# Editing a nanobody against an acyl-ACP thioesterase

The target is an acyl-ACP thioesterase from Eubacteriales. Its binding site spans strands and adjoining loops, mixing aromatic and aliphatic side chains with charged ones.

Target sequence: MVSHGIKNKNTMIQAEVRNMGVPVFTAEHTKGVCQIMFEISDEMTNSDGRMSIGSLARQMQRITEIHFDQEAGLTGEELLAKGMSWVISWTNIELERLPTKGEKVILRIWPGKNKVNLYSRIYAMYTEAGEPLMATSSLFLLMDQNTRTVAAQPEEMKIMNPVIIAGEPNLPKLQQKFPKEYRNQLLRTVSTEEIDYNGHLNNSRYLDWTEALMDEDFYAEHKPKNIWVQYAKELREGENVKLQYVWEEDVMYLRGVHNGENSFLVKMMF

Starting binder, a 113-residue nanobody: QVQLVESGGGLVQPGRSLRLSCAASGYTLSNYILAWYRQAPGKQRELVASIDGAGFTKYADSVKGRFTISRDNGKNTVYLQMNSLKPEDTAVYYCNVFARGYWGQGTQVTVSS

Numbering is sequential along each chain, not an antibody scheme. All structures and binding outcomes here are computed rather than measured. Each variant edits the reference, meaning the best binder so far, and is compared with it.

## Phenylalanine 56 to serine

This edit is flagged as probably binding far more loosely than the reference. In the binder's CDR2 loop, Phe56 rests against target Arg108 and Tyr126. Serine yields no reliable pose, plausibly because it is too small to cover them.

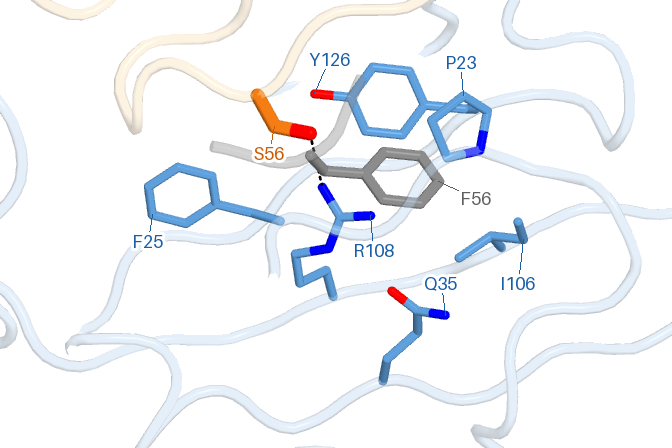
Phenylalanine 56 to serine, with the old side chain gray, the new one orange, and target residues including Arg108 and Tyr126 blue. Each close-up shows one of several predicted models, with close polar atoms joined by dashes; the description keeps to bonds found in a majority of the models.

## Isoleucine 33 to tyrosine

The model's output for this CDR1 edit is severely impaired binding. Binder Ile33 fits against target Ala124, Tyr126 and Pro132. The variant cannot be placed confidently, suggesting that a ring is too bulky here.

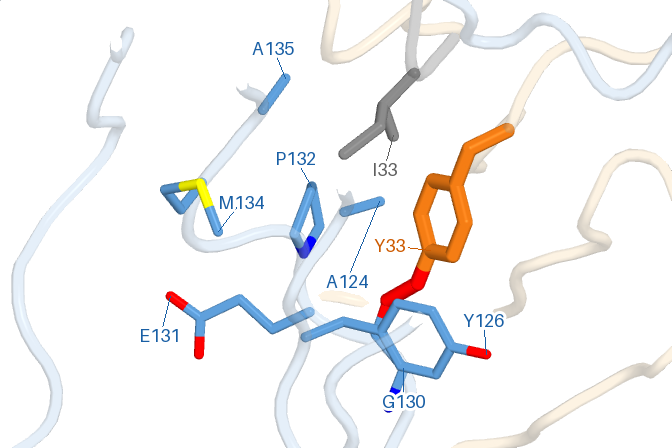
Isoleucine 33 to tyrosine, with target Ala124, Tyr126 and Pro132.

## Serine 30 to threonine, phenylalanine 56 to glutamine

If these edits are introduced, binding is predicted to weaken. Binder Thr30 meets target Glu168, which serine only grazes. Binder Gln56 keeps target Arg108 but loses Tyr126; binder Ile33 also loses that tyrosine, and Lys58 its hydrogen bond. Uncovering the tyrosine is a likely cost, though neither edit is tested alone.

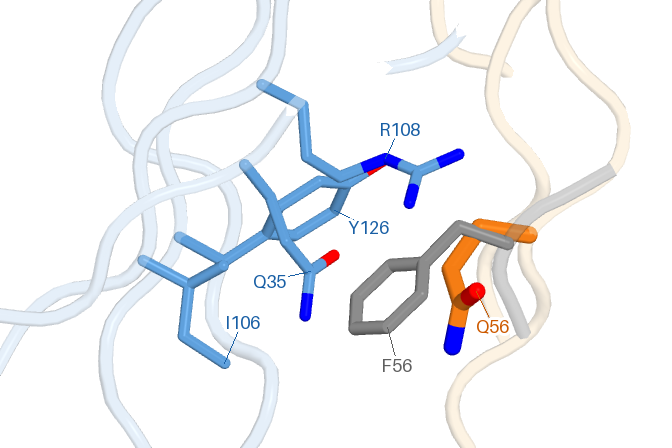
Phenylalanine 56 to glutamine, with target Arg108 and Tyr126.

## Isoleucine 33 to tyrosine, phenylalanine 98 to methionine

The prediction flags this pair as far looser than the reference. The binder's Phe98, in CDR3, lies against target Glu96 and Pro132 through Ala135. No dependable pose emerges after editing, which tyrosine 33 alone could explain.

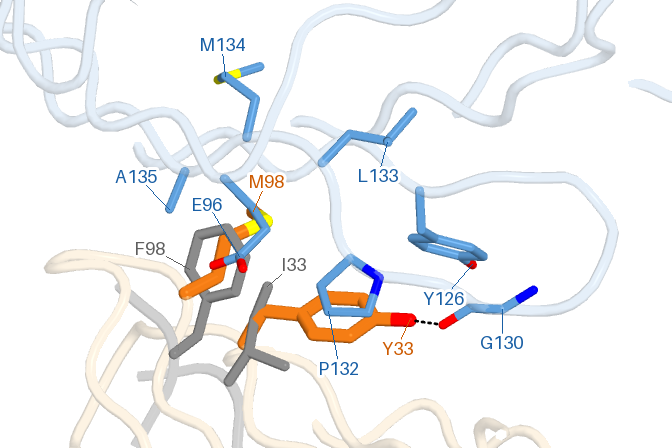
Isoleucine 33 to tyrosine and phenylalanine 98 to methionine, with target Glu96, Tyr126 and Pro132.

## Phenylalanine 56 to aspartate, lysine 58 to serine

Modelled binding for this pair is greatly impaired, with no trustworthy pose. The binder gives up both the Phe56 ring and Lys58, which hydrogen-bonds to the target's Glu128 backbone and touches Gly130. A negative charge near target Arg108 apparently cannot compensate.

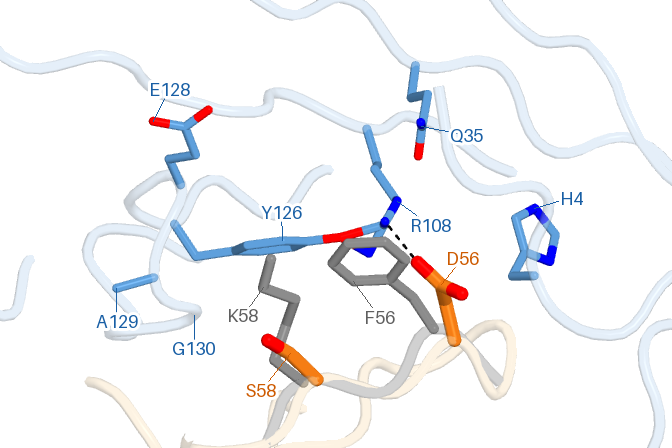
Phenylalanine 56 to aspartate and lysine 58 to serine, with target Arg108, Tyr126 and Glu128.

## Aspartate 52 to glutamate

If this CDR2 edit is made, binding is expected to weaken sharply. Binder Asp52 forms a salt bridge with target Arg108, hydrogen-bonds to Tyr126 and sits against Trp110. Glutamate keeps the charge yet gives no reliable pose, so one extra carbon probably disrupts this network.

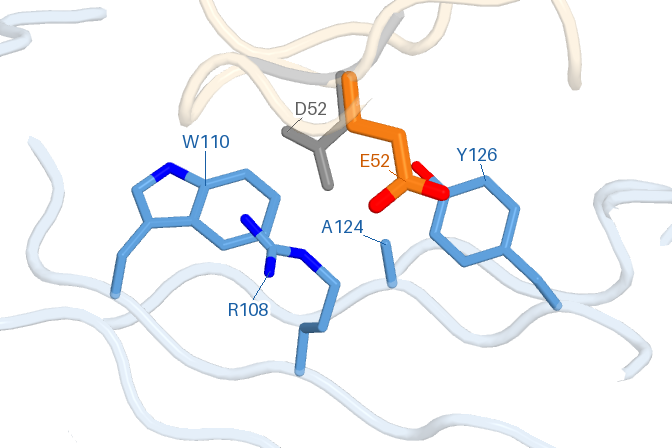
Aspartate 52 to glutamate, overlaid on the reference pose, with target Arg108, Trp110 and Tyr126.

## Arginine 100 to lysine

The prediction flags this CDR3 edit as probably indistinguishable from the reference. Either side chain forms a salt bridge with target Glu94, consistent with charge being what matters. The edit is not kept.

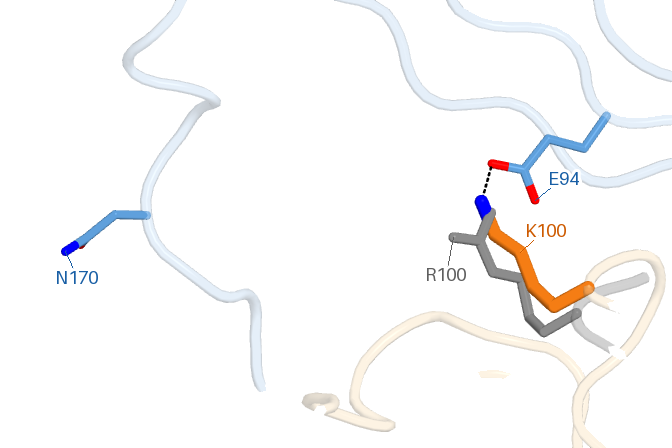
Arginine 100 to lysine, with target Glu94 and Asn170.

## Arginine 100 to tyrosine

The model reports impaired binding for this edit. The salt bridge to target Glu94 disappears, and the neutral tyrosine finds no lasting contact in exchange, which likely explains the decline.

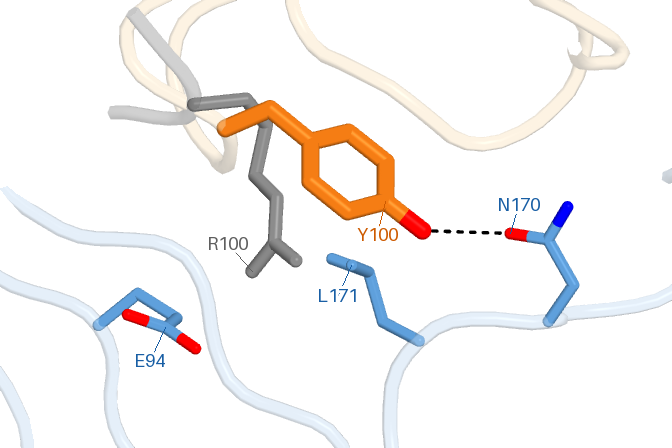
Arginine 100 to tyrosine, with target Glu94, Asn170 and Leu171.

## Lysine 58 to tyrosine, alanine 99 to leucine

With these edits, binding is predicted to improve, and both enter the reference. Binder Tyr58 gives up the backbone hydrogen bond and lies along target Gly130 and Glu131. Binder Leu99 covers target Glu94, Leu95 and Glu96, a stretch alanine scarcely reaches.

Binder Phe56 also gains target Gly130, while binder Ile33 and Phe98 lose target Pro132 and Ala135, respectively. Broader packing probably outweighs the losses, but neither edit can be credited separately.

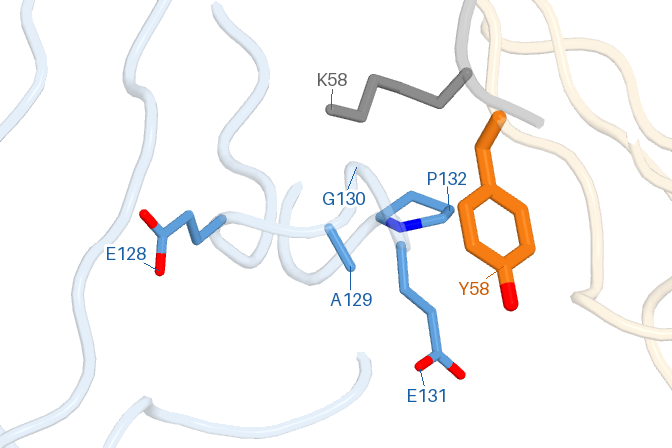
Lysine 58 to tyrosine, with target Glu128, Gly130 and Glu131.

## Isoleucine 33 to glutamate, glycine 53 to leucine

This pair is flagged in the model as far looser than the reference, with no credible pose. Binder Ile33 contacts target Ala124 and Tyr126, while binder Gly53 skims target Trp110 and Ile165. Burying a charge, crowding the loop with leucine, or both could be responsible.

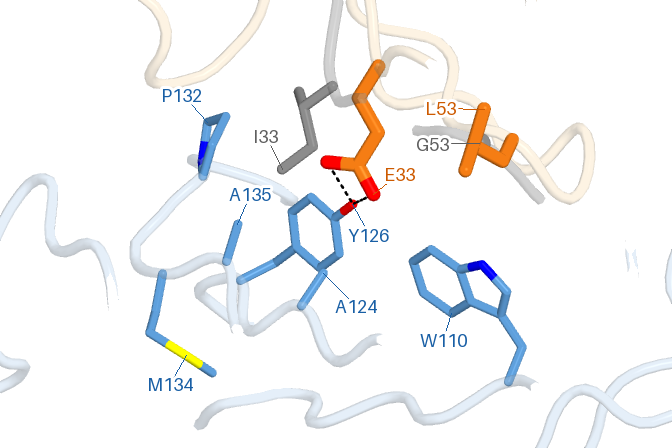
Isoleucine 33 to glutamate and glycine 53 to leucine, with target Trp110, Ala124 and Tyr126.

## Phenylalanine 98 to methionine

The computed result for this edit is impaired binding. Methionine keeps target Pro132 but loses Glu96, Leu133 and Met134. The pose shifts, and binder Leu99 picks up target Met134 and Ala135. A flexible chain seems a poor substitute for the broad ring.

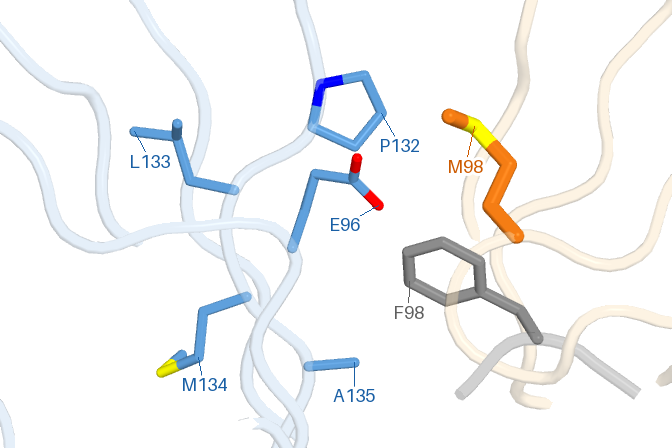
Phenylalanine 98 to methionine, with target Glu96, Pro132 and Met134.

## Tyrosine 27 to histidine, phenylalanine 98 to leucine

If both edits are introduced, predicted binding weakens. In the binder's CDR1, His27 brushes target Asn170, whereas tyrosine has no stable contact. Binder Leu98 retains only target Pro132, and binder Leu99 again gains target Met134 and Ala135. The resemblance to methionine points to the missing ring, without excluding an effect of histidine.

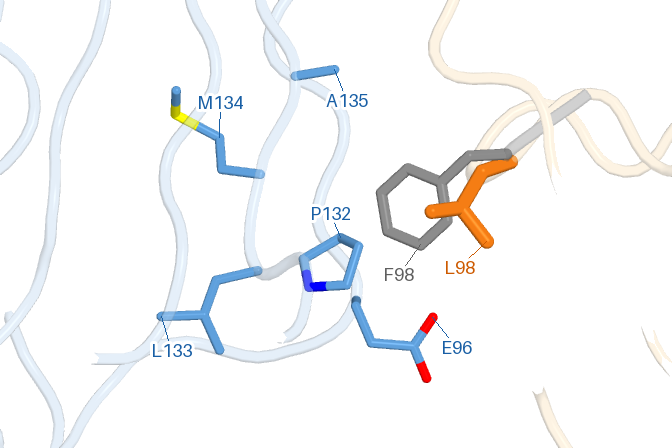
Phenylalanine 98 to leucine, with target Glu96, Pro132 and Leu133.

## Alanine 54 to threonine

The prediction flags this CDR2 edit as probably tighter than the reference, and it is carried forward. Threonine preserves alanine's contacts with target Val33 and Trp110 and adds a hydrogen bond to Arg108. Its methyl and hydroxyl groups appear to suit this partly nonpolar, partly charged patch.

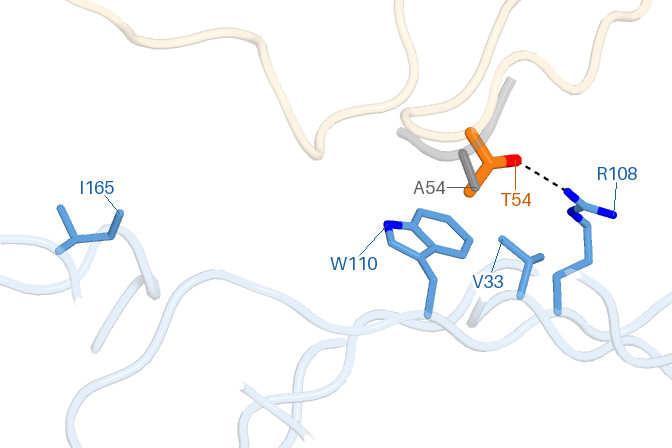
Alanine 54 to threonine, with target Val33, Arg108 and Trp110.

## Tyrosine 58 to arginine

The model's output for this edit is impaired binding. Arginine restores the hydrogen bond to the target's Glu128 backbone but loses Glu131. Binder Asp52 and Phe56 also lose packing against target Tyr126 and Gly130, respectively. A ring along this loop seems worth more than the hydrogen bond.

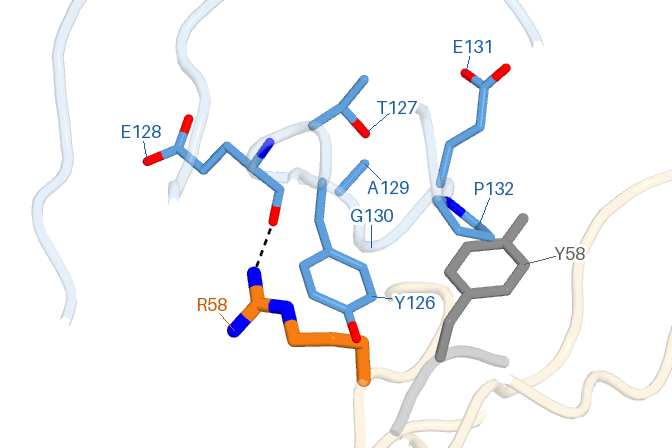
Tyrosine 58 to arginine, with target Glu128, Gly130 and Glu131.

## Arginine 100 to lysine, in the current reference

If lysine is introduced now, binding is predicted to improve, and the edit is kept. Both residues form the salt bridge with target Glu94, so the contacts do not explain why a previously neutral edit helps here.

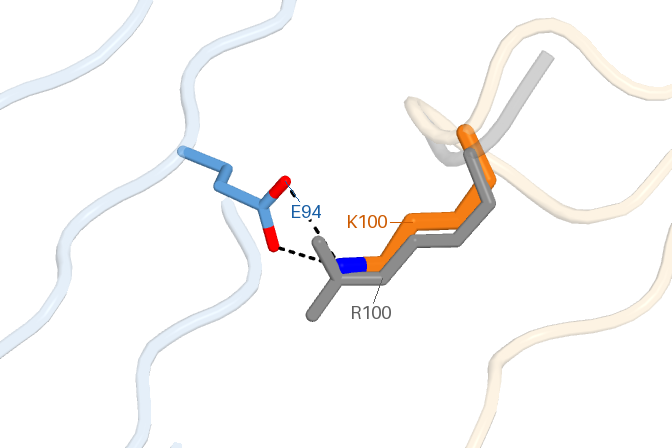
Arginine 100 to lysine, with target Glu94.

## Serine 50 to proline, glycine 53 to serine

These CDR2 edits are flagged by the model as probably looser than the reference. Binder position 50 switches from target Pro132 to Tyr126, and binder Ser53 gains a hydrogen bond to target Trp110. However, binder Asn31, Asp52 and Phe56 lose packing against target Ile122, Tyr126 and Gly130, respectively. Adding proline or removing glycine restricts the backbone, and either might distort the loop.

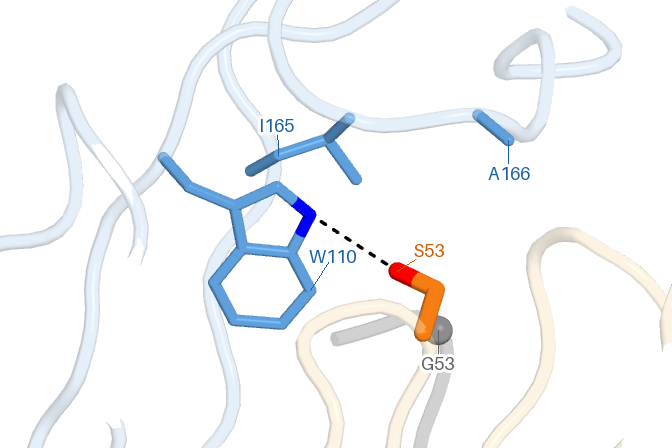
Glycine 53 to serine, with target Trp110, Ile165 and Ala166.

## The resulting design

The best design combines alanine 54 to threonine, lysine 58 to tyrosine, alanine 99 to leucine and arginine 100 to lysine. It is predicted to bind far better than the start, with a confidently modelled interface.

Final sequence: QVQLVESGGGLVQPGRSLRLSCAASGYTLSNYILAWYRQAPGKQRELVASIDGTGFTYYADSVKGRFTISRDNGKNTVYLQMNSLKPEDTAVYYCNVFLKGYWGQGTQVTVSS

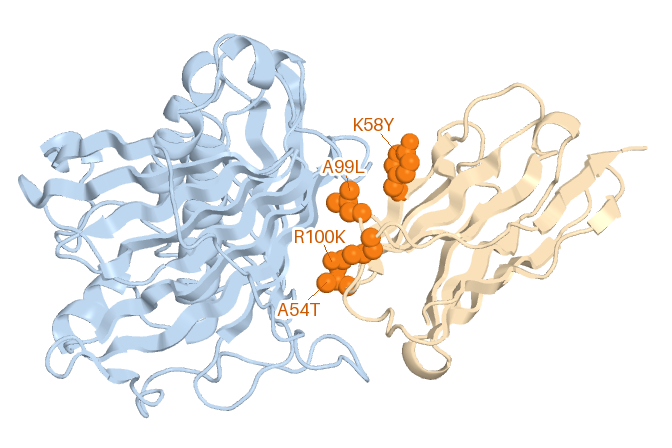
The final complex, with the target pale blue, the binder pale orange and the edited side chains as orange spheres.

## What this target wants

The predictions favor a binder that surrounds target Arg108, Trp110 and Tyr126 with a short acid at 52, an aromatic ring at 56, a compact hydrophobic residue at 33 and a hydrogen-bonding threonine at 54. Along the target's Gly130 to Leu133 stretch, they favor rings at binder positions 58 and 98. Facing target Glu94 to Glu96, they favor leucine at binder position 99, introduced only alongside tyrosine 58, and a positive charge at 100, preferably lysine in the final setting.

They disfavor lengthening the binder's Asp52, putting tyrosine at 33, removing the rings at 56, 58 or 98, and losing the charge at 100. Glutamate at 33, proline at 50 and replacements for Gly53 also look risky, though that evidence comes only from paired edits.